# Mutating a minibinder against a bacterial dehydrogenase

The target is a bacterial dehydrogenase, or possibly one domain of it.

Target sequence: MATVLITGVNRGLGLEFIRQYAAAGWTVLGTCRDPDNAVEAKALAAAEPCVTLYKLDVGDTDAIAELADTLRGTAIDVLILNAGVMAERTGLGTLKAEEFQHVMNINVVAPAMLIQAFADHVAASEKKVIVGMGSTLGSIGGNNSGGLYSYRSSKAGLHAIMKNASIDLKEKAIIAIAMHPGWVVTDMGGHGADIQTDTSIAGMMAVIEQLTPDDSGRLLTYTGEELPW

Starting binder: QKSLEEIVDSIWKAIASKFEDEDDPDYKELKELMKEVYENAKGVKPEAVGDDLQFLVEFLFFLGDDFDGFPEKLKELIEVLKEKQ

Predicted starting complex, target first:
Amino acid sequence: MATVLITGVNRGLGLEFIRQYAAAGWTVLGTCRDPDNAVEAKALAAAEPCVTLYKLDVGDTDAIAELADTLRGTAIDVLILNAGVMAERTGLGTLKAEEFQHVMNINVVAPAMLIQAFADHVAASEKKVIVGMGSTLGSIGGNNSGGLYSYRSSKAGLHAIMKNASIDLKEKAIIAIAMHPGWVVTDMGGHGADIQTDTSIAGMMAVIEQLTPDDSGRLLTYTGEELPW
Amino acid sequence: QKSLEEIVDSIWKAIASKFEDEDDPDYKELKELMKEVYENAKGVKPEAVGDDLQFLVEFLFFLGDDFDGFPEKLKELIEVLKEKQ
């Protein structure tokens, strides 16, 4: 059965990812900063022998390399770069350089360092998939409202990382995509979004399962629709 | 018909009910976000309301908190915004 490595599994989408992948019979490797205090993830790992939790602060590049070395020889079918931070809603006049740097470090630099560290593990697998958790707020072409400098920049940067990975890892047959987990209908006359975590995860897993090499280098929604960068 | 203020307040109350501590930084950020949603929807920057709501949804996904009736409350807000346009 296939193996998934998911970063940031202590709550939110990451926790639901490990729940649904475990229910699907995958070997599940999850990371979080403090596994001992990630109550729900810890309980799931105790109940499901297929789930293993690792301590990892994705902002610590030495820790990333150390985890990759610990997992040497493990084939990873799907790598999900889910760990991230929300940003403060700052605009011109209120930007905070240190907050901005932190958001960029966690949402952009860490994904790049994770891809670098784990590319060989993914290449050794059968499915060979890398997924970065993107956002429509990171779309440059779709931005008509401005603001959210650190968050928009960080998600645009993640999108750029995933595009580069799709190009540079093509020779290893790796599929690299950015995935948007959910949305509010922005045309104001469209369909109501189903924004429940379990529905988003189920959709993303279905999209991931059906990926082919032709899908590499795209921004996809949890429903499989392609979005502009 | 519910007013824009009543709908936004209803959404905020549902979000706020998931927090134990008003000093929680996430509580404070979401409170400010909902104030901004209201002000933009009233006309300060109405073109930003869609992206404000997208940020809200992504924040709630980040926290992992679901709340009862959120899709319905969001639909109500969207309908009121359409009527103002």
């Amino acid at each position: 059965m296939a193996t998934v490595l998911i970063t940031g599994v202590n709550r939110g989408l990451g926790l639901e990812f490990i729940r649904q992948y475990a229910a699907a019979g995958w070997t599940v490797l999850g990371t979080c900063r403090d596994p001992d205090n990630a109550v729900e993830a810890k309980a799931l790992a105790a109940a499901e022998p297929c789930v293993t939790l690792y301590k990892l602060d994705v902002g610590d590049t030495d820790a990333i390399a150390e985890l990759a070395d610990t997992l040497r020889g493990t084939a990873i079918d799907v790598l999900i770069l889910n760990a991230g931070v929300m940003a403060e809603r700052t605009g011109l006049g209120t930007l905070k350089a240190e907050e901005f740097q932190h958001v960029m470090n966690i949402n952009v630099v860490a994904p790049a360092m994770l891809i670098q560290a784990f590319a060989d593990h993914v290449a050794a697998s059968e499915k060979k998939v890398i997924v970065g958790m993107g956002s429509t707020l990171g779309s440059i072409g779709g931005n008509n409202s401005g603001g959210l400098y650190s968050y928009r920049s960080s998600k645009a940067g993640l999108h750029a990382i995933m595009k580069n990975a799709s190009i540079d890892l093509k020779e290893k047959a790796i599929i690299a995509i950015a995935m948007h987990p959910g949305w509010v209908v922005t045309d104001m006359g469209g369909h109501g979004a189903d924004i429940q975590t379990d529905t988003s995860i189920a959709g993303m897993m279905a999209v991931i399962e059906q990926l082919t090499p032709d899908d590499s280098g795209r921004l996809l929604t949890y429903t499989g629709e392609e979005l502009p960068w | 018909q519910k007013s824009l203020e009543e709908i936004v307040d209803s959404i905020w109350k549902a979000i706020a009910s998931k927090f134990e501590d008003e000093d929680d930084p996430d509580y404070k950020e979401l409170k400010e976000l909902m104030k901004e949603v209201y002000e933009n929807a009233k006309g300060v920057k109405p073109e930003a309301v869609g992206d404000d709501l997208q940020f809200l949804v992504e924040f709630l996904f980040f926290l992992g908190d679901d709340f009862d009736g959120f899709p319905e409350k969001l639909k109500e807000l969207i309908e009121v915004l359409k009527e103002k346009q």

All structures here were modeled, and every effect on binding is a prediction that no experiment has tested.

## Step 1: L53→F + E58→L + I78→M

In the starting binder, E58 hydrogen-bonded to target S135 and Y151, I78 rested against target M188, and L53 had no stable contact.

The predicted effect was strongly negative, and the starting design remained the running best. No reliable pose emerged, so new contacts could not be assigned. Leucine cannot hydrogen-bond to those target hydroxyls, a plausible cost, though the other mutations may have contributed.

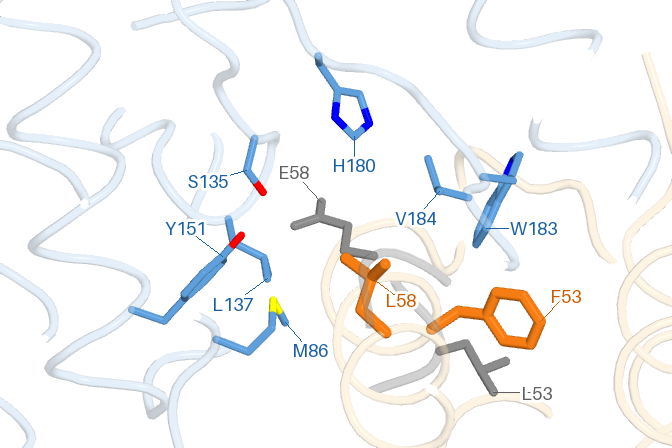
Binder mutations E58→L and L53→F near target S135, Y151 and W183, with old side chains in gray, new ones in orange and target residues in blue. Dashes in these pictures mark polar contacts in a single prediction; the discussion ignores those that don't recur across predictions.

## Step 2: V44→L + F59→Y + P71→A

The binder's loop residue V44 had no lasting contact, F59 in helix 3 lay against target M86, and P71 in helix 4 grazed target A193.

This design came out ahead in the prediction and became the running best, carrying all three mutations forward. L44 stayed out of the interface and Y59 kept M86, while A71 packed against A193 and made a backbone hydrogen bond to target D194. Alanine has the backbone NH that proline lacks, which may explain the gain, but it was not tested alone.

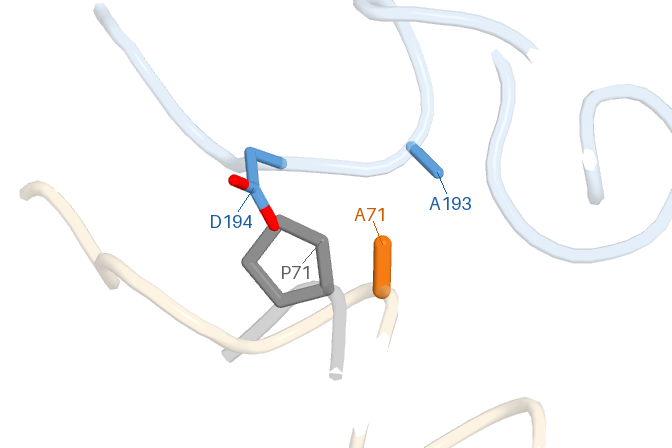
P71→A beside target A193 and D194, with the old binder overlaid on the new pose.

## Step 3: D26→N + F61→L

Binder D26 formed a salt bridge with target R11. F61 sat among target L13, P181, G182, I195, T197 and S200, its backbone hydrogen-bonded to that of L13.

The prediction was essentially unchanged, so the running best stayed. N26 only brushed R11, while L61 kept the backbone bond and most of the packing. Apparently the salt bridge was dispensable, and a smaller hydrophobic side chain could serve at 61.

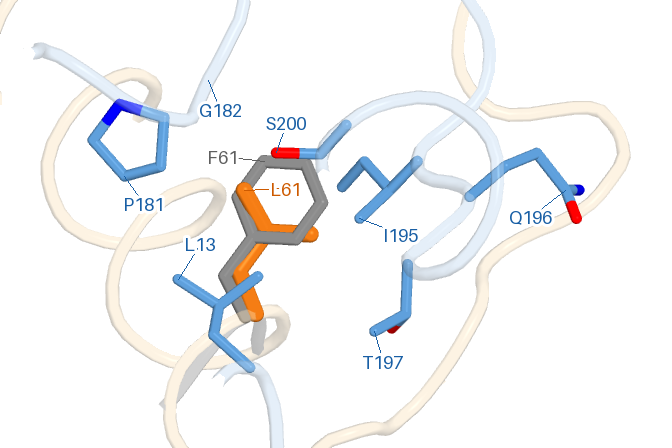
F61→L among target L13, P181, I195 and T197.

## Step 4: F55→W + F62→I

On the binder's helix 3, F55 nestled among target M86, R89, L137, L148 and Y151, and F62 lay against target R11 and M86.

The variant ranked far lower and was dropped. W55 kept those neighbors and added target A87, but I62 lost R11, and binder F61 lost its backbone bond to L13. The larger ring may have displaced the helix, or isoleucine may have been too short to reach R11.

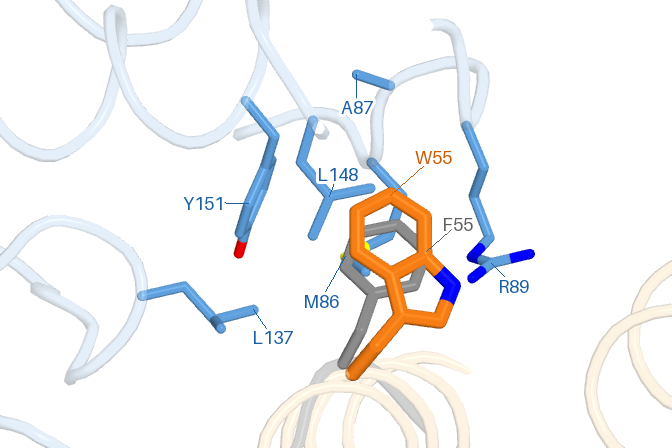
F55→W among target M86, R89, L137, L148 and Y151.

## Step 5: D52→E + L60→M + F62→E

Binder D52 paired with target R89, L60 touched target I195, and F62 contacted R11 and M86.

Together these came out behind the running best in the prediction. E62 made a salt bridge and a backbone hydrogen bond with R11, but E52 and M60 lost their partners, and binder F67 let go of I195. The new charge pair probably could not repay those losses.

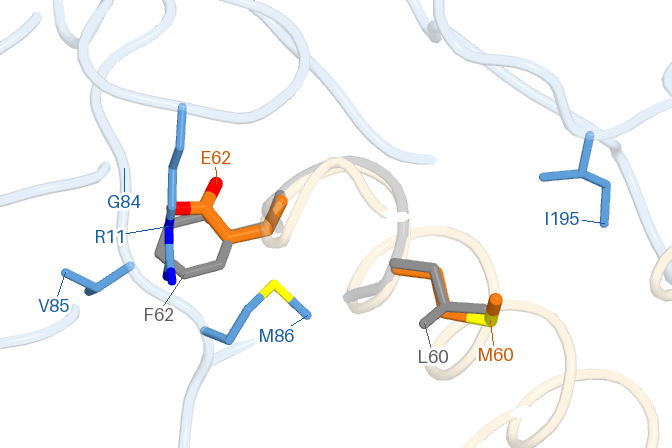
F62→E and L60→M with target R11, M86 and I195.

## Step 6: E47→L + F67→M + I78→T

Binder E47 touched target N144 and bonded through its backbone to target S145. F67, in a loop, held target I195 by packing and a backbone-to-backbone hydrogen bond, and I78 touched M188.

The predicted effect was heavily negative. The binder shifted, L47 landed on target T186 and D187, and neither M67 nor T78 held a contact. Helix 2 also lost contacts with target R89. Weakening several separate anchors at once likely unseated the pose.

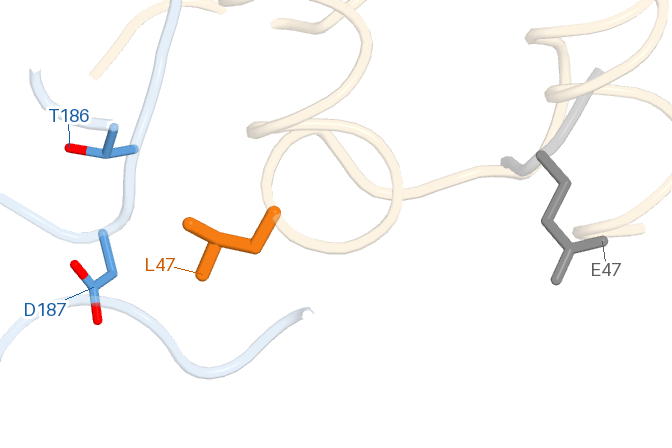
E47→L near target T186 and D187, with the old binder overlaid on the new pose.

## Step 7: F62→M + F67→D + A71→R

Here the binder's F62 touched target R11 and M86, F67 held I195, and A71 contacted A193 and D194.

This combination ranked lower than the running best. M62 retained only M86, D67 disengaged, and R71 lay against target I195 and Q196 instead. Aspartate is a poor partner for an isoleucine, and losing both aromatic rings probably hurt.

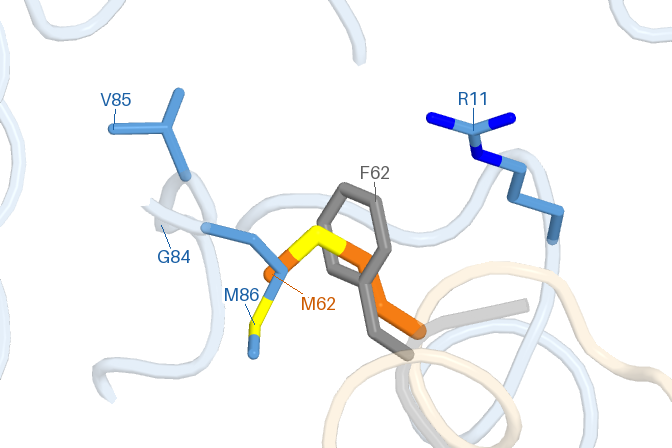
F62→M near target R11 and M86.

## Step 8: L33→R + E47→H + D68→N

Binder L33 leaned on target R89, E47 contacted N144 and S145, and D68 hydrogen-bonded to target Q196.

In the prediction, the design fell far behind. R33 put a positive charge beside R89, H47 only skimmed its neighbors, and N68 touched Q196 without the bond. Repulsion between the arginines is a likely contributor, especially as binder F55 also lost R89.

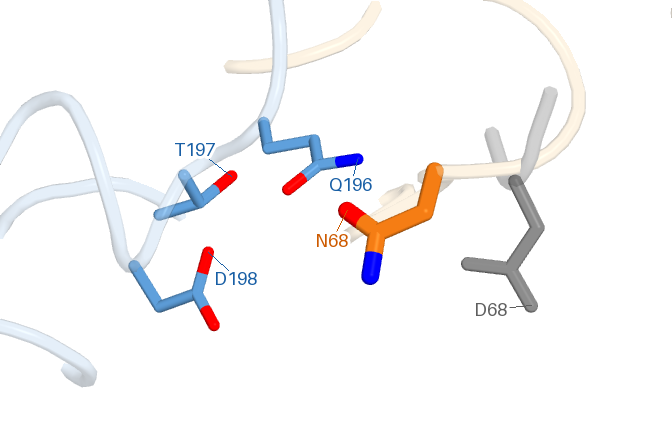
D68→N near target Q196, T197 and D198, with the old binder overlaid on the new pose.

## Step 9: Q54→L + F61→Y + F67→L

Binder Q54 touched target L137 and hydrogen-bonded to target H180. F61 occupied the site around L13 and P181, and F67 held I195.

The predicted effect was negative. L54 traded its hydrogen bond for packing on target W183, and Y61 added a bond to the I195 backbone. However, L67 lost I195, as did binder L60, suggesting that this hydrophobic cluster had loosened.

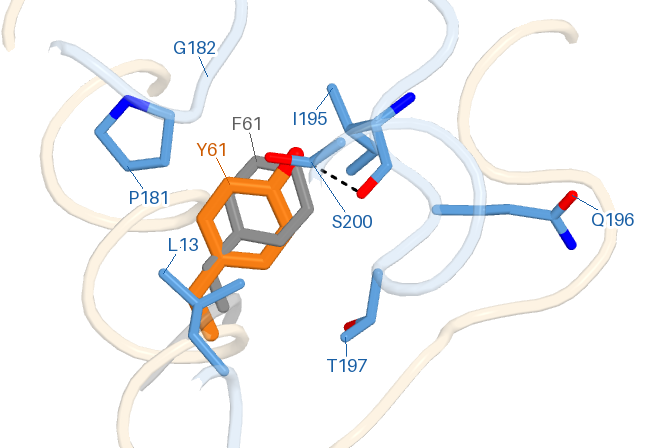
F61→Y among target L13, P181, G182, I195 and T197.

## Step 10: L53→V + D66→E + L74→M

Binder L53 lacked a stable contact, and L74 touched target V185. In the loop, D66 lay against target Q196 and hydrogen-bonded to T197, including its backbone.

The result ranked lower. V53 reached V185 and M74 met target W183, but E66 made no lasting contact. Glutamate preserves the charge, so the bonds to T197 probably depended on aspartate's shorter reach.

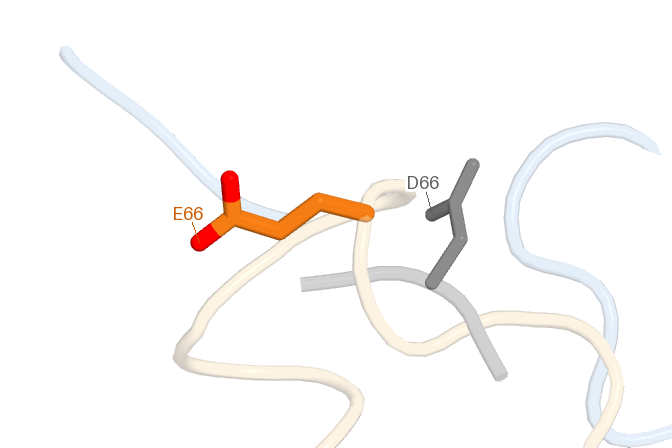
The binder's D66→E mutation, with the old binder overlaid on the new pose.

## Step 11: L33→F + L60→V

These binder leucines rested on target R89 and I195, respectively.

The pair came out behind in the prediction. F33 still touched R89, but V60 lost I195, and binder F67 lost its backbone bond there. Since methionine had also lost this contact, leucine's particular shape may suit position 60.

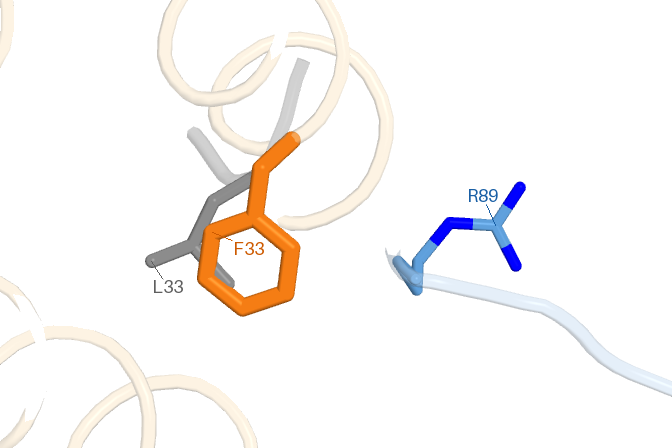
L33→F beside target R89.

## Step 12: Q54→Y + F67→Y

Binder Q54 contacted target L137 and H180, while F67 held I195.

The prediction came out about level, leaving the running best in place. Y54 gave up H180 but spread over target T136, L137 and W183 through V185, bonding to the V185 backbone. Y67 preserved the hold on I195. The ring seems useful at 67, and the exchange at 54 may have been even.

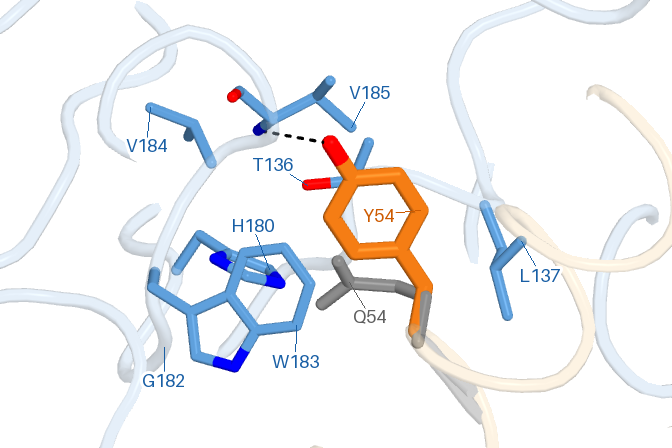
Q54→Y among target T136, L137, H180, W183 and V185.

## Step 13: G64→S + D66→G + F67→Y

Within the binder's loop, G64 grazed target G12 and T197, D66 bonded to T197, and F67 held I195.

This variant ranked much lower. The pose moved, and S64 made a backbone bond to target R11, but G66 and Y67 disengaged and helix 2 lost contacts with R89. Tyrosine had been tolerated at 67, so removing D66's side chain or constraining position 64 was the likelier cause.

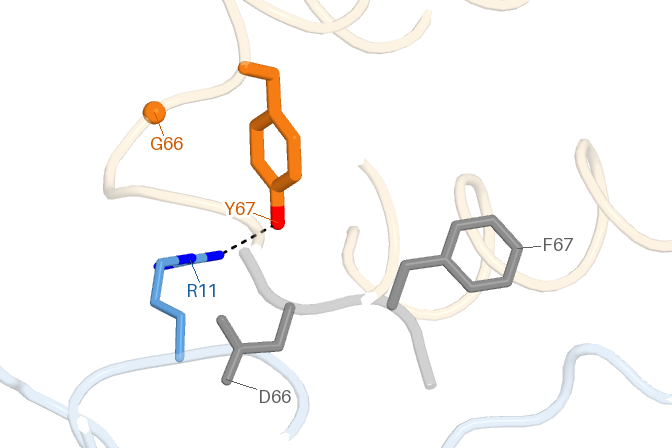
D66→G and F67→Y with target R11, the old binder overlaid on the new pose.

## Step 14: E29→N + G69→F + L74→D

Binder E29 hydrogen-bonded to the backbone of target R89, G69 brushed D194, and L74 touched V185.

A large negative effect was predicted. N29 only grazed target E88, and neither F69 nor D74 found a partner. Placing a charge by a hydrophobic patch and replacing a flexible loop glycine could each have been costly.

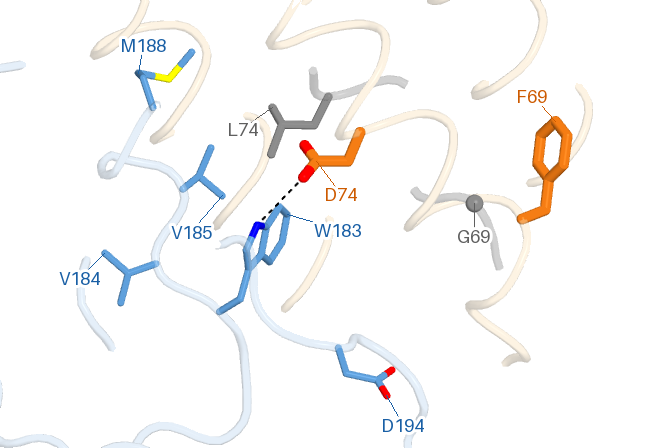
L74→D and G69→F near target W183, V185, M188 and D194.

## Step 15: F62→Y + D65→V

Binder F62 lay against target R11 and M86, and D65 lightly touched target I195 and T197.

The predicted effect was positive, and both mutations entered the running best. Y62 kept the packing and added a hydrogen bond to R11, while V65 merely brushed I195. Unlike isoleucine, glutamate or methionine, tyrosine offered both a ring and a polar tip. That may explain the gain, although V65's share is unknown.

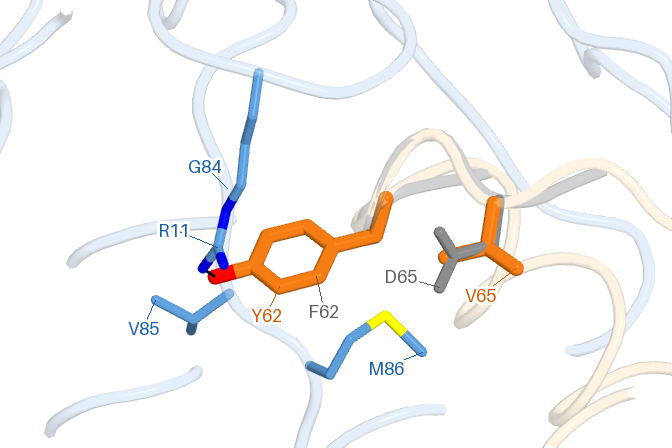
F62→Y and D65→V, with target R11 and M86.

## What this target wants from a binder

The best design carried V44→L + F59→Y + F62→Y + D65→V + P71→A and ranked far higher than the start, with a confidently predicted interface.

Final binder: QKSLEEIVDSIWKAIASKFEDEDDPDYKELKELMKEVYENAKGLKPEAVGDDLQFLVEYLFYLGVDFDGFAEKLKELIEVLKEKQ

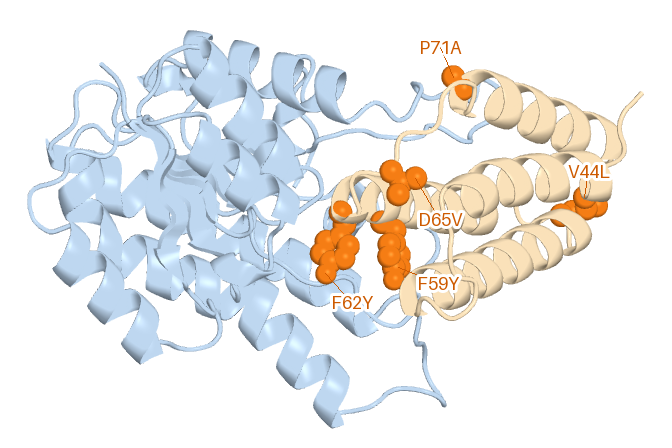
The final complex, with the target in pale blue, the binder in pale orange and side chains that differ from the start as orange spheres.

Because mutations came in groups, preferences at single positions remain inferences. On the binder's helix 3, the predictions favor phenylalanine at 55 against target M86, L137 and Y151, leucine at 60 against I195, phenylalanine or leucine at 61 near L13, and tyrosine at 62 beside R11. They also favor retaining D51 for target S145 and R152, and E58 for S135, Y151 and H180. Position 54 accepted glutamine or tyrosine.

Along target A193 to T197, the predictions favor a short acidic side chain at binder position 66, an aromatic ring at 67 and alanine at 71. Nearby, position 74 appears best kept as leucine. Around target R89, they favor the binder's acidic E29 and E36 with leucine at 33.

The modeled results argue against a positive charge facing R89, acidic residues at 67 or 74, extra bulk at 55 or 69, and hydrophobic replacement of E58. New contacts generally brought no predicted gain when established anchors were lost.